User: What surface does this 88-residue minibinder cover on its target, a bacterial DUF4352 domain-containing protein?

Target: MKKIILAVSLLISSTSLSFSQGLSNPKGGGVLDIISITPEDVYSKITFEGQVSGYGNVFVAFKVAAINSSKNSGTLDGNARTILEDGTLITSPMKGTWKRMGANMMFYFTDAVNNGALNFVIFDVDLLQKTAEVTYYELHAAED

Starting binder: SPLREERKRVIRAFFILVRVLKEEYKNTLSPDEQVEDIYLFFSVNADSFSAPGGGDLSEENFKAFLRYLVEATEEEIEAAEAAQLAAA

Backbone model:
Amino acid sequence: MKKIILAVSLLISSTSLSFSQGLSNPKGGGVLDIISITPEDVYSKITFEGQVSGYGNVFVAFKVAAINSSKNSGTLDGNARTILEDGTLITSPMKGTWKRMGANMMFYFTDAVNNGALNFVIFDVDLLQKTAEVTYYELHAAED
Amino acid sequence: SPLREERKRVIRAFFILVRVLKEEYKNTLSPDEQVEDIYLFFSVNADSFSAPGGGDLSEENFKAFLRYLVEATEEEIEAAEAAQLAAA
Repeated sequence: MKKIILAVSLLISSTSLSFSQGLSNPKGGGVLDIISITPEDVYSKITFEGQVSGYGNVFVAFKVAAINSSKNSGTLDGNARTILEDGTLITSPMKGTWKRMGANMMFYFTDAVNNGALNFVIFDVDLLQKTAEVTYYELHAAED
Repeated sequence: SPLREERKRVIRAFFILVRVLKEEYKNTLSPDEQVEDIYLFFSVNADSFSAPGGGDLSEENFKAFLRYLVEATEEEIEAAEAAQLAAA
């Protein structure tokens, strides 16, 4: 209770310096191909592969599960593997949500990279073309 | 301290996510639907994000905070973020 009231009661603005990260400033992106869709009883598996700027060629596997009876929204969890140009293996668990409107799906998820970076990622998936346009925002930079 | 810096990173990430999700949903979801979808996102990512202010926030109180942010101007979101960072 107090925490919410305190946050609301501090609505009187103090000007924030120009530190704020703009919402129109993604870090990078790319186009991935759907490699497979495997329907299962509780979830479906969807795998992707392609180039993502700032990382390289990525392989991604998701489990997507519906949370409603119309099966047009739900949760996802997944894993990515990326080999950087210097040969470093990048691994990242992913957790998030999805929404489907007909043949289009939107995935929204975090990507907790094993180098310490945390990204927020959007997949704009076209199920008919079997592609995804990827945009990501860096929430936290990699550690030294 | 390292714990305080980690709390600040989580707070900044939380507010970036709220802004991005709000922008993604603004033309397709009602405010009530935005709150529910944003809440679901944070619930599946709970390990990466403690609730601002210490992690004991009830579902109802957290949704009330999200509802405030969904309806807020950018200036109001900036002020809320600054308050959370100062309290970290």

Model: Binder helices 1 and 2 lie across strands bearing the target's Y108, F120, Y137 and L139, a largely hydrophobic patch bordered by threonines and lysines. Helices 3 and 4 touch the target's N-terminal loop. All structures and binding effects here are computed, not measured.

User: In the first trial, do S48N and D56E improve complementarity with the target?

Model: Yes, predicted binding improves. On helix 2, S48 has no stable partner, whereas the longer N48 hydrogen-bonds to target T110 and rests against L118. Binder loop residue 56 goes from grazing target K3 to packing against I5. The pose also shifts, and neither edit can be credited alone. Both enter the parent sequence, the best design so far.

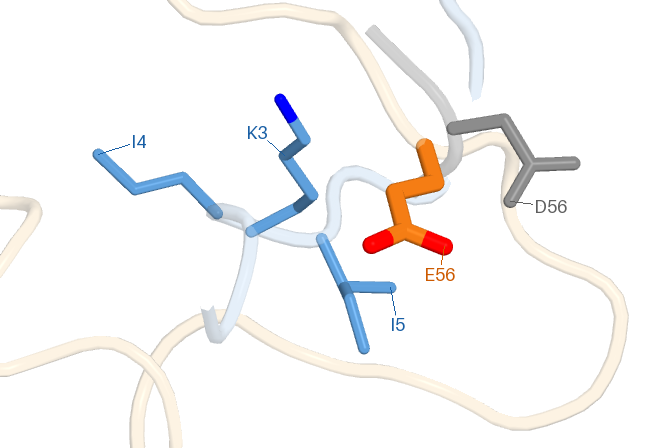
D56E near target K3, I4 and I5, with the old side chain gray, the new one orange and target residues blue. In every panel, a dashed line is a polar contact in that particular model; the description keeps to bonds found in a majority of the models.

User: How do E24L and F62W change affinity?

Model: They probably lower it. On helix 1, L24 adds target F120 and I122 to the existing Y108 contact. On helix 3, however, W62 loses phenylalanine's hold on target I4 and L6, perhaps through excess bulk, and the pose shifts. The parent sequence stays.

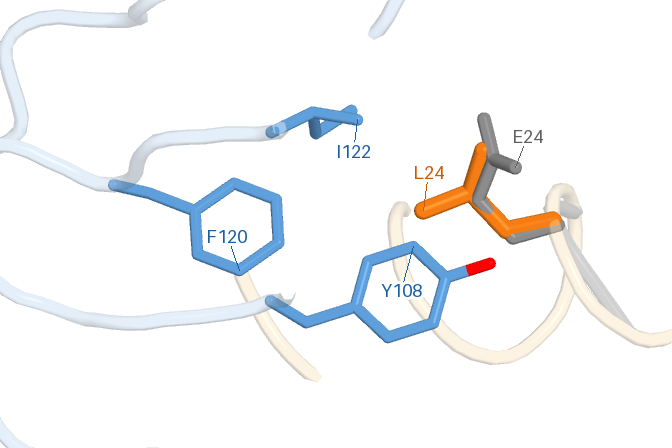
E24L beside target Y108, F120 and I122.

User: Is binding worse or better with Y25F and E78A?

Model: Better, as modelled. On helix 1, F25 still meets target Y108 without the hydroxyl. On helix 4, A78 gives up packing against target F19 and Q21 and a hydrogen bond to the Q21 backbone. These contacts do not explain the gain. Both edits carry forward.

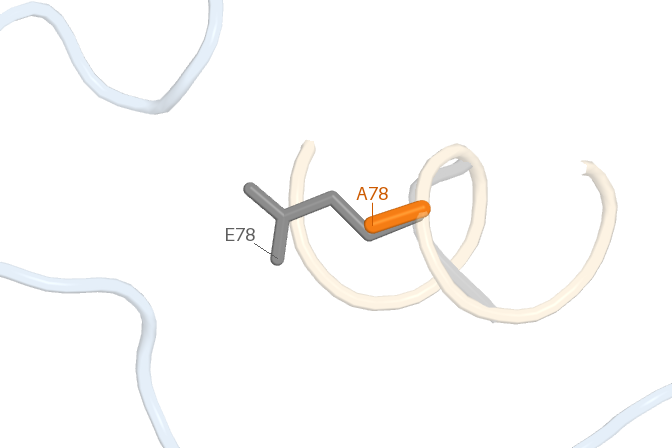
E78A, with no target residue close enough to draw.

User: Would you classify V20Q with F41Q as affinity-enhancing, affinity-reducing or neutral?

Model: Strongly affinity-reducing, by prediction. In the parent sequence, V20 on helix 1 touches target F120 and Y137, while F41 on helix 2 covers G96, T97, Y108, F109, T110 and F120. The variant cannot be placed reliably. Polar amides probably suit this patch poorly, though the two effects cannot be separated. Neither is kept.

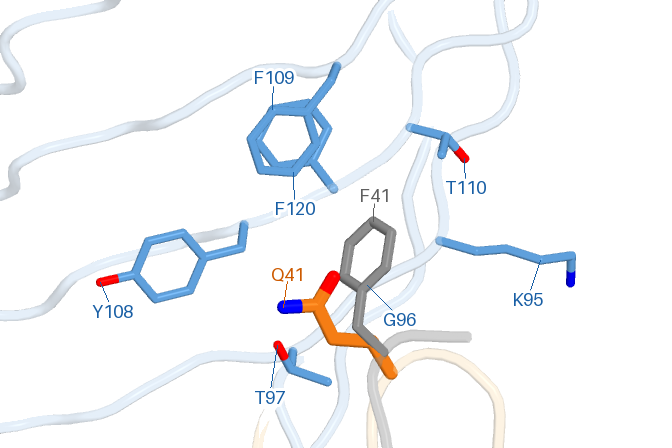
F41Q overlaid on the earlier pose, near target G96, Y108, T110 and F120.

User: What is the expected affinity change for V20M with S50Y?

Model: A decrease is expected. M20 retains target F120 and Y137, while binder loop residue 50 loses its light touch on target I4. Neighbouring binder F49 leaves target T110 and L139, so either larger side chain may disturb the packing. Both are dropped.

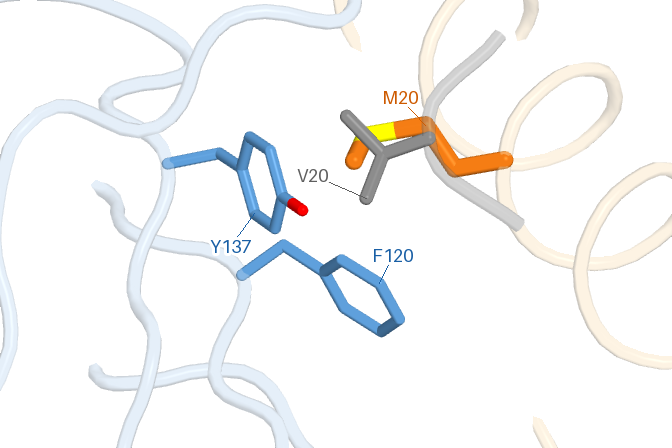
V20M beside target F120 and Y137.

User: Do E74T and Q84I improve the fit at the interface?

Model: No, predicted binding worsens. Both sit on helix 4. T74 keeps the contact with target Q21, but I84 only grazes A7 and V8, and its hydrocarbon side chain cannot replace glutamine's hydrogen bond to the A7 backbone. That loss may contribute. The parent sequence is unchanged.

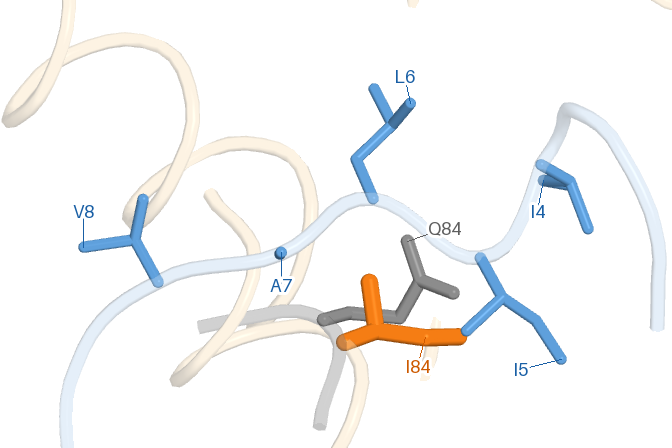
Q84I along target residues I4 through V8.

User: What do L17V and G55V do to affinity?

Model: They probably raise it. On helix 1, V17 keeps target F120 and adds L139. In the binder loop, G55 merely skims target I4, I5 and L6, whereas V55 has a side chain to set against V8. Binder V20 also gains target L23, and binder L21 regains target Y108. Broader hydrophobic packing plausibly helps, and both edits join the parent sequence.

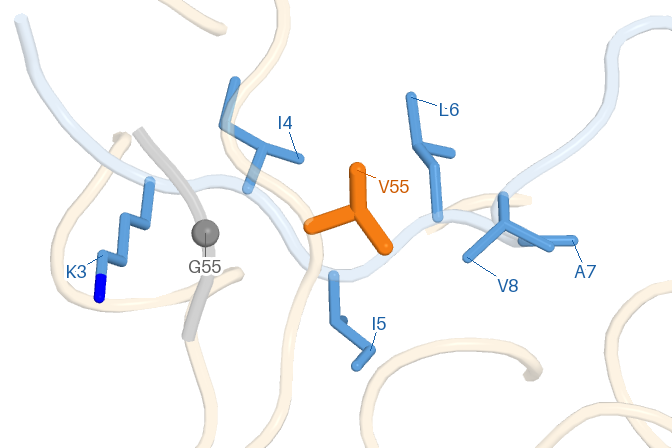
G55V along target residues K3 through V8.

User: Do L21P and L57F make binding worse or better?

Model: Far worse, in the prediction. Binder L21 lies against target Y108 and F120, while binder loop residue L57 has no lasting contact. The variant yields no dependable pose. Proline lacks a backbone amide hydrogen and may disrupt helix 1, although its effect is not isolated. Neither edit carries forward.

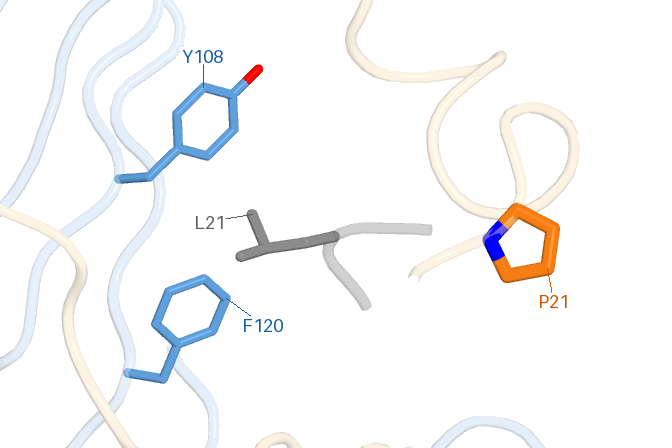
L21P overlaid on the earlier pose, beside target Y108 and F120.

User: Is E24F with L40Q affinity-enhancing, affinity-reducing or neutral?

Model: Affinity-reducing, as computed. F24 keeps target I122 but trades Y108 for M106. On helix 2, Q40 keeps target T97 but trades T75 for I67. Binder V44 loses target T75 too, so uncovering that threonine may be part of the cost. The parent sequence stands.

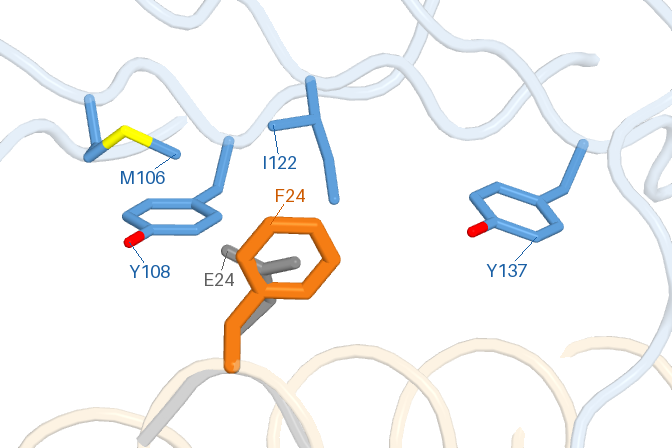
E24F among target M106, Y108, I122 and Y137.

User: What affinity change is expected from V20I and N61E?

Model: None to speak of is predicted. I20, branched and nonpolar like valine, keeps target F120 and Y137, which may be enough despite losing L23. On helix 3, residue 61 gives up only a faint contact with target L10. Neither edit is adopted.

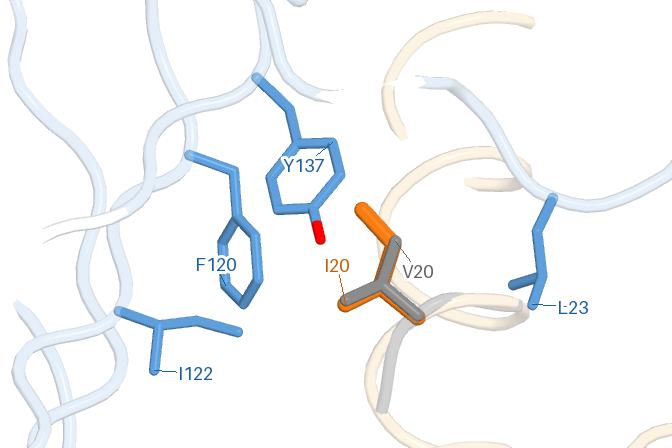
V20I among target L23, F120, I122 and Y137.

User: Do A51Y and F65M improve complementarity?

Model: No, modelled binding is essentially unchanged. Binder loop residue 51, previously unengaged, now reaches target I5, and residue 65 on helix 3 moves from target L10 to L6. One leucine partner may be as good as another, but the added contact brings no evident gain. Both edits are left out.

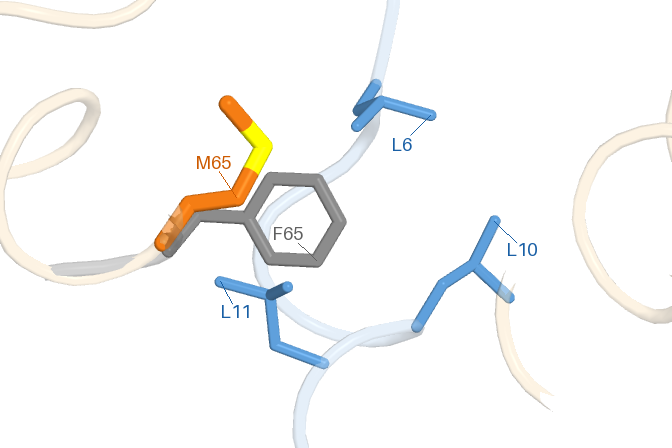
F65M near target L6, L10 and L11.

User: How do R7Q and D37N affect affinity?

Model: They probably leave it unchanged. Position 7 on helix 1 has no persistent contact either way. On helix 2, uncharged N37 loses aspartate's salt bridge to target K99 and only brushes it, suggesting that this charge pair adds little. The parent sequence stays.

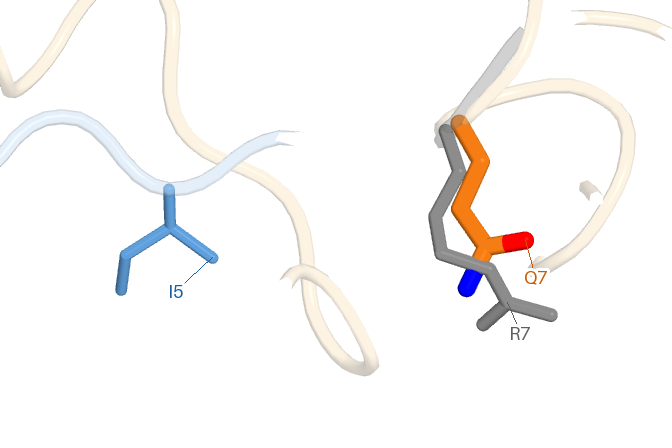
R7Q with target I5.

User: Is binding worse or better with E24P and E75W?

Model: Worse, by prediction. P24 loses target I122 and scarcely reaches Y108, while previously unengaged position 75 on helix 4 gains target F19. Other helix 1 contacts rearrange, with losses at target L23 and L139, consistent with proline distorting the helix. Neither edit is kept.

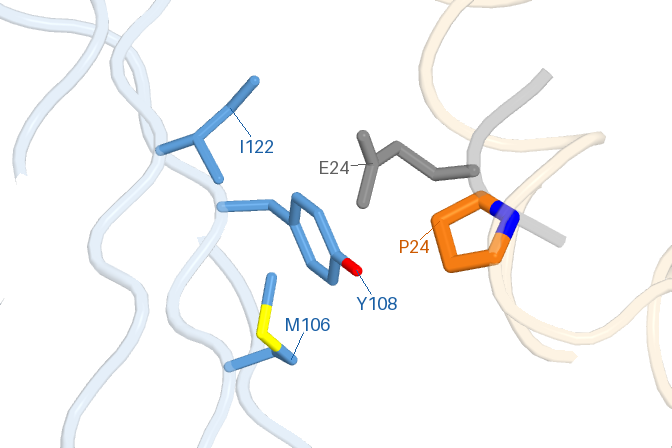
E24P near target M106, Y108 and I122.

User: How would you classify L57V with E81D?

Model: Neutral for predicted affinity. V57 gains a backbone-to-backbone hydrogen bond with target I4, while residue 81 on helix 4 loses a marginal contact with target Q21. Binder V55 also leaves target V8, so gains and losses may cancel. The parent sequence is retained.

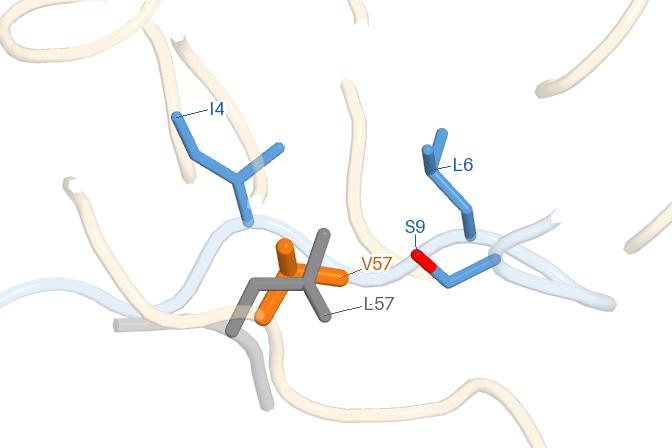
L57V near target I4, L6 and S9.

User: What is the expected affinity change for V20L with F25M?

Model: Essentially none is expected. L20 loses target L23 but holds F120 and Y137, and M25 meets target Y108 as phenylalanine does. Both positions seem to tolerate some nonpolar substitutions. Neither edit is taken up.

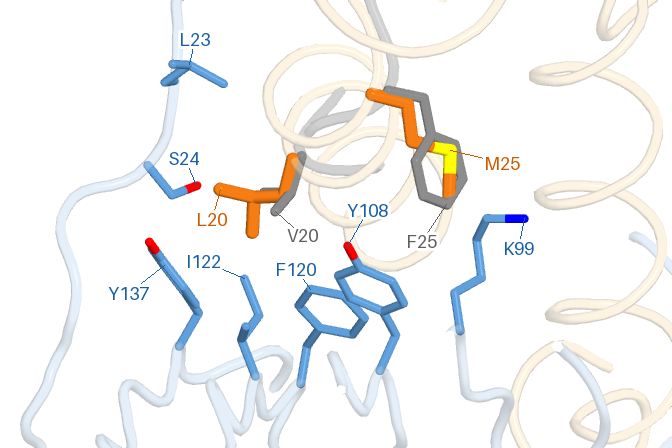
V20L and F25M with target residues including L23, Y108, F120 and Y137.

User: Do I16F and G54E make the interface more complementary?

Model: No, computed binding worsens. On helix 1, F16 adds target L23 and Y137 to L139, and loop residue E54 reaches target L6 where glycine has no stable partner. Yet binder V20 loses target Y137 and binder E23 loses target L23, so the ring may displace its neighbours. Both edits are dropped.

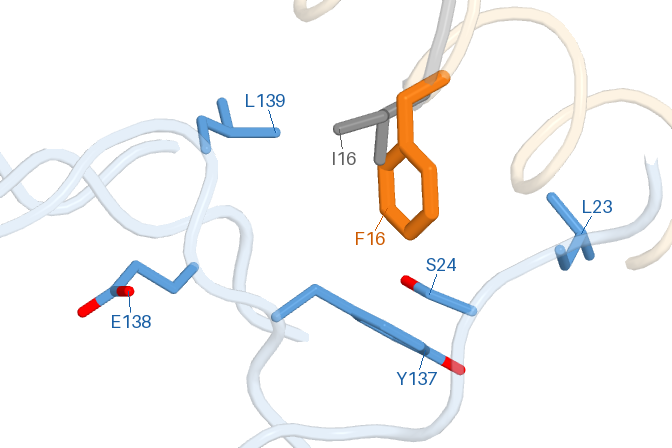
I16F among target L23, S24, Y137, E138 and L139.

User: Which design ranks best overall?

Model: The one carrying L17V, Y25F, S48N, G55V, D56E and E78A. It is predicted to bind far better than the start, with a confidently modelled interface.

Its sequence: SPLREERKRVIRAFFIVVRVLKEEFKNTLSPDEQVEDIYLFFSVNADNFSAPGGVELSEENFKAFLRYLVEATEEEIAAAEAAQLAAA

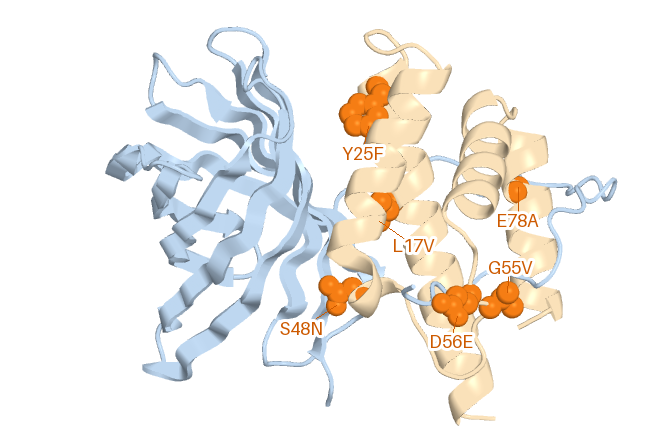
The whole final complex, with the target pale blue, the binder pale orange and side chains that differ from the start as orange spheres.

User: What does this target want from a binder?

Model: The predictions favor a nonpolar core, with binder I16, V17, V20, L21, F25 and F41 covering target Y108, F120, Y137 and L139. Valine, isoleucine or leucine appears to suit binder position 20, and phenylalanine or methionine position 25. Beside the core, they favor amides at binder N45 and N48 that hydrogen-bond to target T110, while hydrophobic binder V55 and F62 hold the target's N-terminal loop. The salt bridge to target K99 seems dispensable.

They disfavor proline in helix 1, glutamine at binder positions 20, 40 and 41, methionine at 20, and added bulk at 16 or 62. Binder E24 is best retained, since variants with leucine, phenylalanine or proline there all rank lower. Because every trial pairs two edits, each of these preferences remains an inference.